User: How does this starting nanobody sit on its target, a BON domain-containing protein from Planctomycetales?
Target: MPSSATLDQVQAHFRRSSYPQMAAYVADVDNGVVTLAGEAPTYYAKQVVQTIAARCPGVAHVANAVEVRSWR
Nanobody: QVQLQESGGGLVQAGGSLRLSCAASGITGTILYYAWYRQTPGKQRERIAIIARSGKTQYVDSVKGRFTISRDDAKNTMYLQMNSLIPEDTAVYYCNLALRPDGIDDNFWGRGTQVTVSS

Structure prediction before any mutation:
Amino acid sequence: MPSSATLDQVQAHFRRSSYPQMAAYVADVDNGVVTLAGEAPTYYAKQVVQTIAARCPGVAHVANAVEVRSWR
Amino acid sequence: QVQLQESGGGLVQAGGSLRLSCAASGITGTILYYAWYRQTPGKQRERIAIIARSGKTQYVDSVKGRFTISRDDAKNTMYLQMNSLIPEDTAVYYCNLALRPDGIDDNFWGRGTQVTVSS
């Protein structure tokens, strides 16, 4: 039976990815729900972090609360 | 329909405290997180605190150690305890709630409550 991912497992998944520093966006993992938070420079980066989290085994849902900081 | 109502804002002297509340009604689905934002005129709205499903919290540096986000799940209400207030905290404060419907997160916002910190 697949188990729900833990915080450590999700962070390790990011560290093995093409964007290991994005592990810093993982704010919470609860019962297979990953909450992403922090600030990203672009909407593309916000989407990349969500895609990486969603591919982690044992993740059922990604709640993406990453804020995109816009320049004027 | 989901509705959020902020309360507890007002005028306070520097060094003082306020407690903001955000009551949610009409919840349909699973709450993913609550957050508090603030906005000063001419600036982008800033998320200052978030509380996730497990109760873990994050804060922006400018409020760490002074502000505390919390929630009461039985009442679908979240709070922001604001201590050691400074004039730079003057802003409209908005509560934010995220729900999980079907894989697209729905975000809901309150109308905002003014906090004014005088010197």
């Amino acid at each position: 039976m697949p188990s729900s991912a833990t915080l450590d497992q999700v962070q390790a998944h990011f560290r093995r990815s093409s964007y290991p520093q994005m592990a810093a966006y993982v704010a919470d993992v609860d019962n297979g729900v990953v909450t992403l938070a922090g600030e990203a420079p672009t909407y593309y980066a916000k989407q990349v972090v969500q895609t990486i989290a969603a591919r982690c085994p044992g993740v059922a849902h990604v709640a993406n609360a990453v804020e995109v900081r816009s320049w004027r | 329909q989901v509705q959020l109502q902020e309360s507890g804002g007002g005028l306070v002297q520097a060094g003082g405290s306020l407690r903001l509340s955000c009551a949610a009604s009409g919840i349909t689905g699973t709450i993913l997180y609550y957050a508090w934002y603030r906005q000063t005129p001419g600036k982008q709205r800033e998320r200052i605190a978030i509380i996730a499903r497990s109760g873990k919290t994050q804060y922006v540096d400018s409020v760490k150690g002074r502000f505390t986000i919390s929630r009461d799940d039985a009442k679908n209400t979240m709070y922001l305890q604001m201590n050691s207030l400074i004039p730079e905290d003057t802003a409209v404060y908005y509560c934010n709630l995220a729900l999980r419907p079907d894989g697209i997160d729905d975000n809901f916002w309150g109308r905002g409550t003014q906090v004014t910190v005088s010197s």

Expert: The structures and every change in binding are computed, not measured. With each chain numbered sequentially, the binder's CDR2 (A52, R53, S54, K56) lies against target D28, D30, V33 and T35. Its CDR1 (L32, Y33) covers target H61, A63 and A65, its CDR3 (R100, D105) meets target H61, and framework Y37 and R47 reach target A65 and E67.

User: Binder Y34, in CDR1, has no stable target contact. Could Y34R weaken the interaction?

Expert: Unlikely; it should strengthen it, so this becomes the current lead. R34 makes no stable contact either. Binder I50 now meets target A37, but any benefit seems indirect.

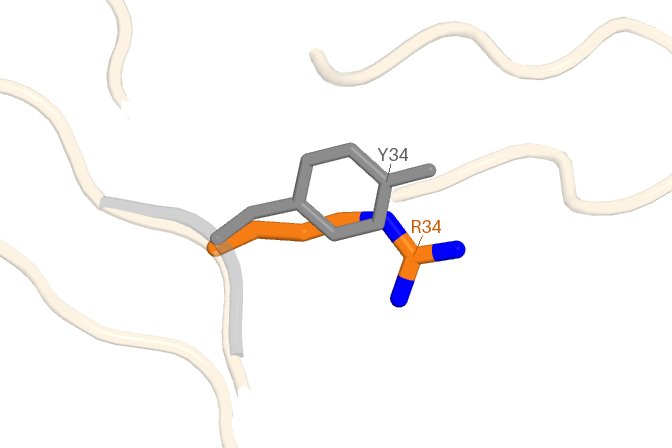
Y34R, with the old side chain gray and the new orange; target residues, blue in close-ups, are too distant to appear. Each close-up shows one of several predicted models, with close polar atoms joined by dashes; a bond that most other predictions lack is treated as absent in the text.

User: Binder L32 rests on target H61 and A63, and Y33 on A63 and A65. What does L32I+Y33N do to affinity?

Expert: It is predicted to reduce it sharply. No reliable pose emerges, so neither the new contacts nor each substitution's share can be judged.

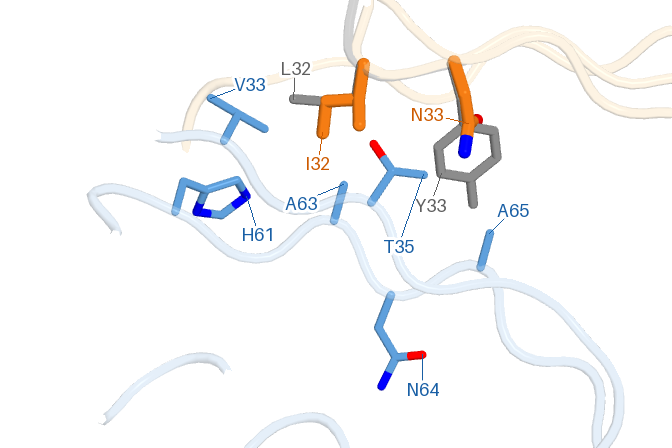
L32I+Y33N laid onto the earlier pose, near target H61, A63 and A65.

User: If we make L32V+Q58I, changing that leucine and a CDR2 glutamine touching target A27, do we lose affinity?

Expert: Yes, predicted affinity falls steeply. I58 still touches target A27, while V32 keeps A63 but loses H61. Shorter reach may matter, though the pair leaves the cause open.

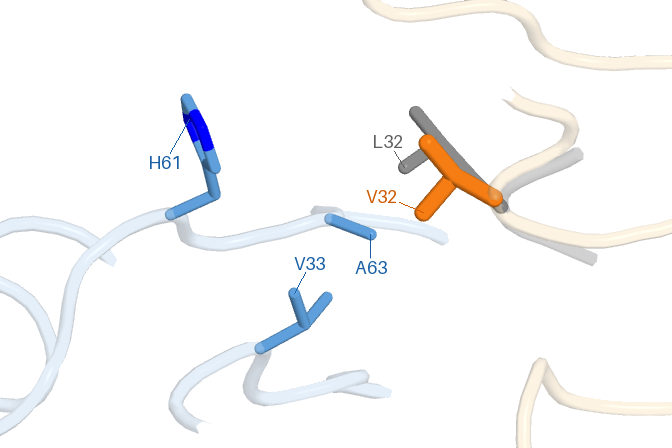
L32V beside target V33, H61 and A63.

User: Binder A52 sits against target D28 and T35. Could A52F weaken the interaction?

Expert: Unlikely; it should strengthen it, and it joins the current lead. F52 keeps both contacts and adds target A27 and A37. The ring probably covers strand surface that alanine leaves bare, where small target side chains allow it room.

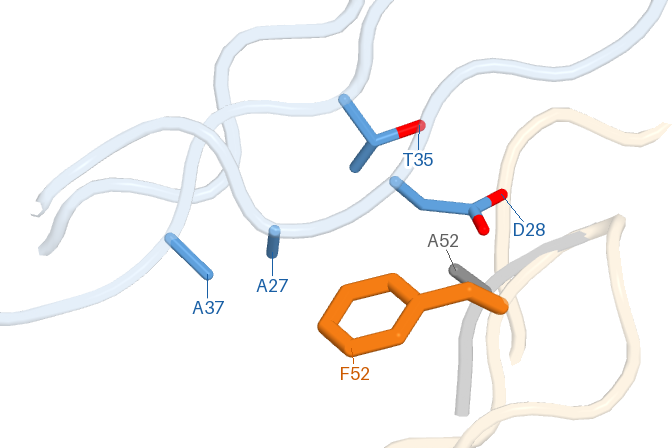
A52F with target A27, D28, T35 and A37.

User: Binder S54 hydrogen-bonds to target D28, through its backbone as well. What does S54T do?

Expert: It greatly reduces predicted affinity. T54 only grazes target D28, and binder R53 trades its backbone bond to D28 for a salt bridge. Threonine's extra methyl may crowd a snug polar site.

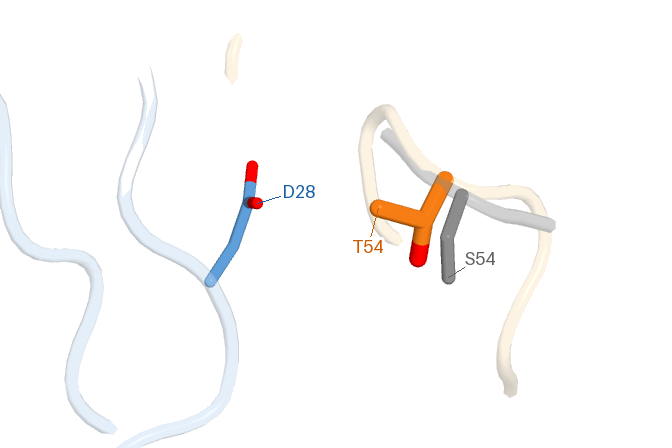
S54T near target D28, with the old binder laid onto the new pose.

User: Binder L32 now rests on target A63, and Q58 brushes A27 and A37. With L32P+Q58L, do we lose affinity?

Expert: Yes, a large loss is expected. P32 still meets target A63, L58 has no lasting contact, and binder D105 loses its hydrogen bond to target H61. Proline may distort CDR1, but either substitution could contribute.

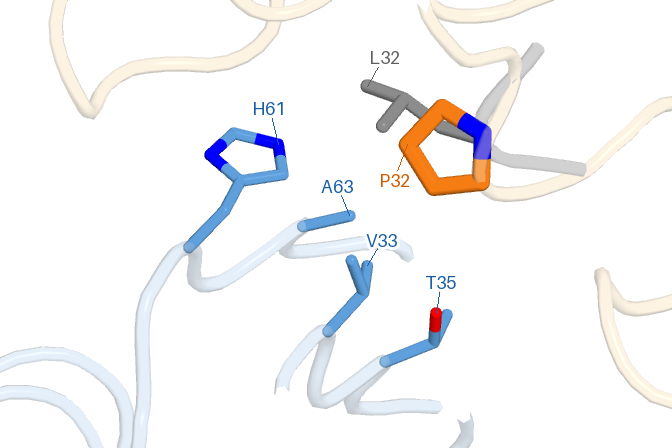
L32P among target V33, T35, H61 and A63.

User: Could L32V alone, at that contact with target A63, weaken the interaction?

Expert: Yes, it likely weakens it greatly. V32 still touches target A63, but the bond from binder D105 to target H61 disappears. Leucine's length and shape may help seat the neighboring loops.

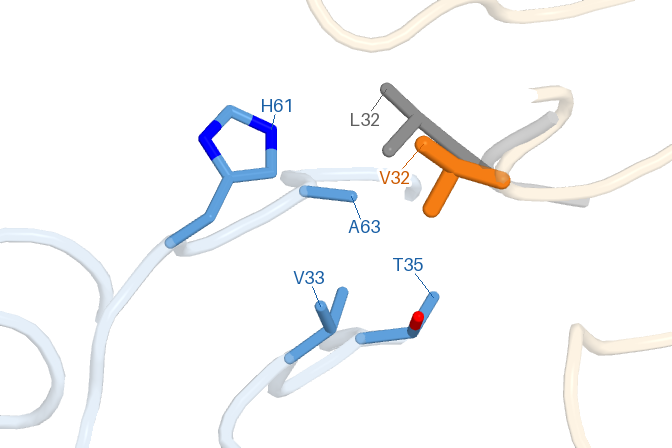
L32V with target V33, T35, H61 and A63.

User: Binder R53 forms a salt bridge with target D30, lies on V33 and bonds to D28 through its backbone. What does R53K do?

Expert: It reduces predicted affinity. K53 keeps all those contacts, although binder R100 loses a hydrogen bond to target H61. Charge alone seems insufficient; arginine's broad, flat tip may fit better.

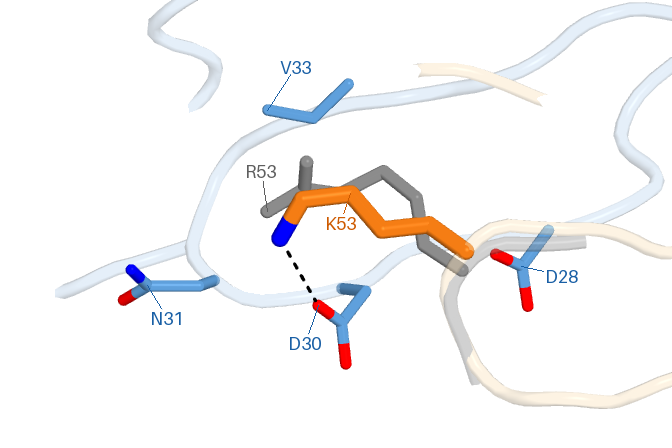
R53K beside target D28, D30 and V33.

User: Binder K56 touches target D28 and bonds to the A27 backbone, while P101 in CDR3 has no regular contact. If we make K56R+P101S, do we lose affinity?

Expert: No, the prediction is a gain, and both enter the current lead. R56 forms a salt bridge with target D28, and S101 makes no regular contact. The bridge is a plausible reason, but neither substitution is tested alone.

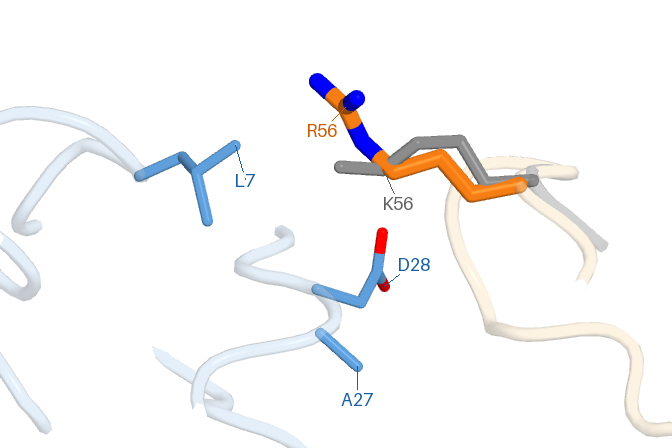
K56R near target L7, A27 and D28.

User: In this lead, binder L32 still rests on target A63. Could L32V weaken the interaction here?

Expert: Yes, it again likely weakens it greatly. V32 keeps target A63 and no other contact is lost, so the contacts don't explain this drop, and the broken hydrogen bond seen earlier cannot be the whole story.

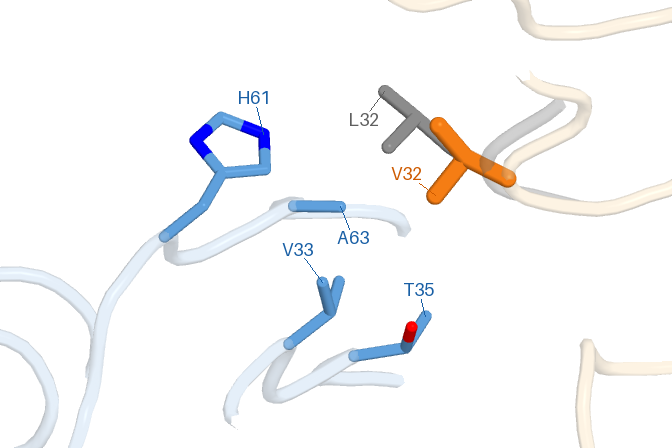
L32V among target V33, T35, H61 and A63.

User: Binder T30, in CDR1, has no consistent contact. What does T30S do?

Expert: It leaves predicted affinity about the same, and the current lead stays. S30 also stays clear of the target, so the methyl probably matters little.

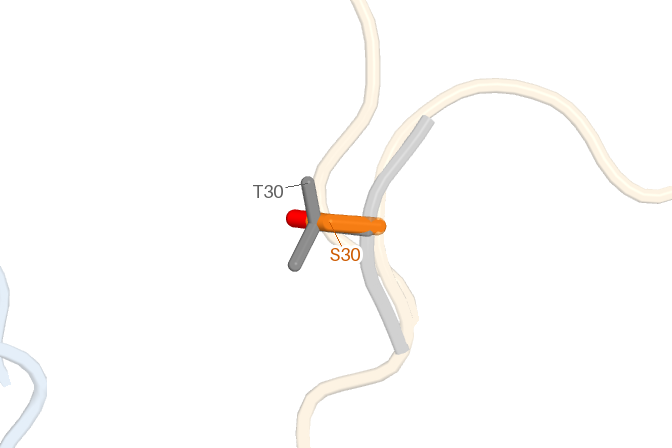
T30S, with no target residue close enough to draw.

User: Binder D105 hydrogen-bonds to target H61. If we make D105I, do we lose affinity?

Expert: Yes, modelled affinity falls sharply. I105 merely skims target V62 and A63, and binder R53 loses its backbone bond to target D28. Isoleucine cannot replace the side-chain hydrogen bond, which probably contributes.

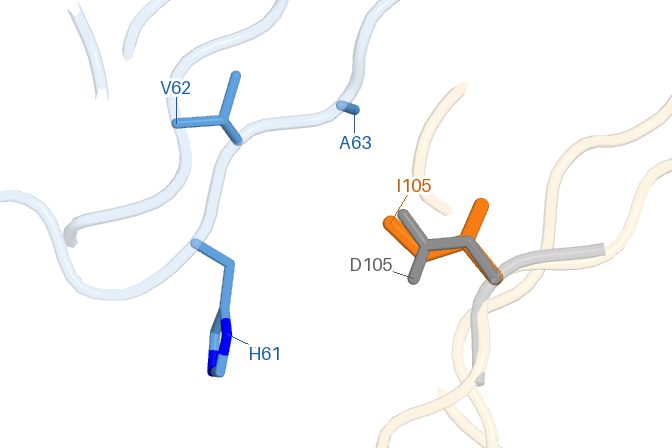
D105I near target H61, V62 and A63.

User: Binder N107, in CDR3, has no steady partner on the target. Could N107H weaken the interaction?

Expert: Unlikely; it should stay similar, and the current lead is unchanged. H107 finds no partner either. Binder Y37 loses its packing against target E67, at little apparent cost.

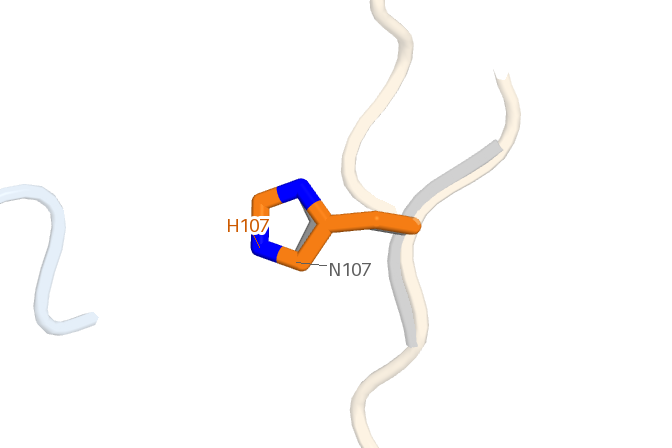
N107H, with no target residue within drawing range.

User: What does L32F+D105E do, given that binder L32 touches target A63 and D105 bonds to H61?

Expert: It reduces predicted affinity heavily. F32 spreads over target V33, H61 and A63, while E105 only brushes H61 through N64, without the hydrogen bond. Either larger side chain may fit poorly, despite touching more residues.

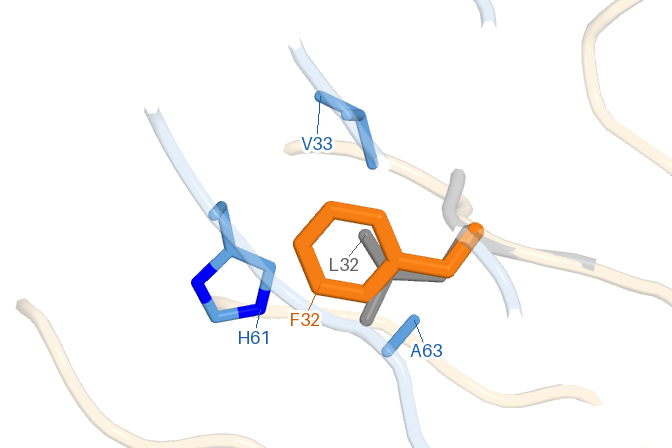
L32F against target V33, H61 and A63.

User: If we make D105R, again at the hydrogen bond to target H61, do we lose affinity?

Expert: Yes, predicted affinity falls. R105 bonds to the backbone of target N64 instead, which may explain why it costs less than isoleucine. Every replacement tried here loses the H61 bond, suggesting that aspartate's short reach suits it.

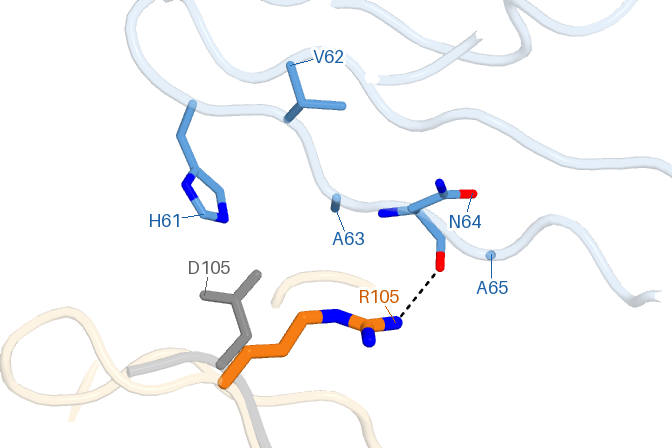
D105R alongside target H61 through A65.

User: Binder F52 covers target A27, D28, T35 and A37. Could F52V weaken the interaction?

Expert: Yes, it likely weakens it. V52 reaches only target D28 and T35, as alanine did, supporting the idea that the ring's wider coverage helps.

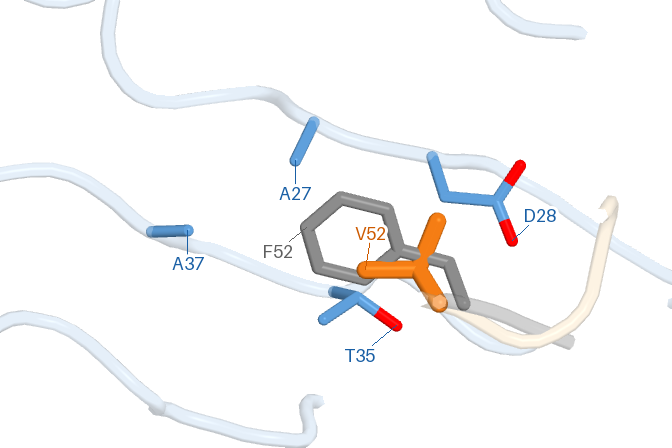
F52V with target A27, D28, T35 and A37.

User: Which design comes out best overall?

Expert: The one carrying Y34R+A52F+K56R+P101S, predicted to bind far better than the start, with a confidently modelled interface.
Its sequence: QVQLQESGGGLVQAGGSLRLSCAASGITGTILYRAWYRQTPGKQRERIAIIFRSGRTQYVDSVKGRFTISRDDAKNTMYLQMNSLIPEDTAVYYCNLALRSDGIDDNFWGRGTQVTVSS

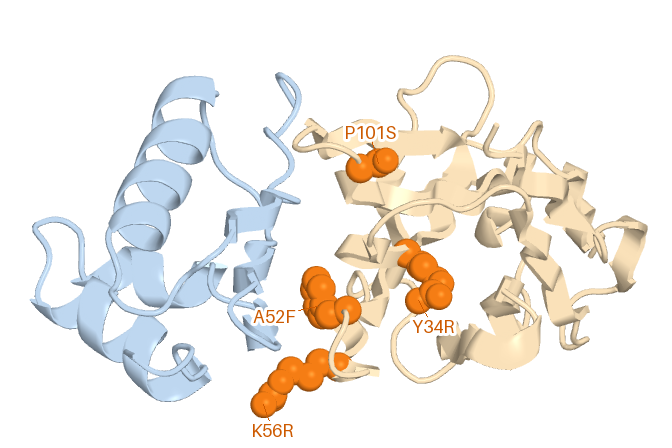
The final complex, target pale blue and binder pale orange, with side chains that differ from the start as orange spheres.

User: What does this target want from a binder?

Expert: The predictions favor a CDR2 fitted to the target's acidic D28 and D30: a large aromatic at binder position 52, arginine at 53 and serine at 54. Arginine at 56 is supported only together with S101, and R34 helps without a direct contact.

Around target H61 and A63, they favor leucine at binder position 32 and aspartate at 105. Binder Y33, Y37, R47 and R100 complete the interface, though none is varied alone, while positions 30 and 107 tolerate the substitutions tried.

They disfavor shrinking binder F52, replacing D105, and assuming that similar side chains are interchangeable: L32V, S54T and R53K all lower predicted affinity.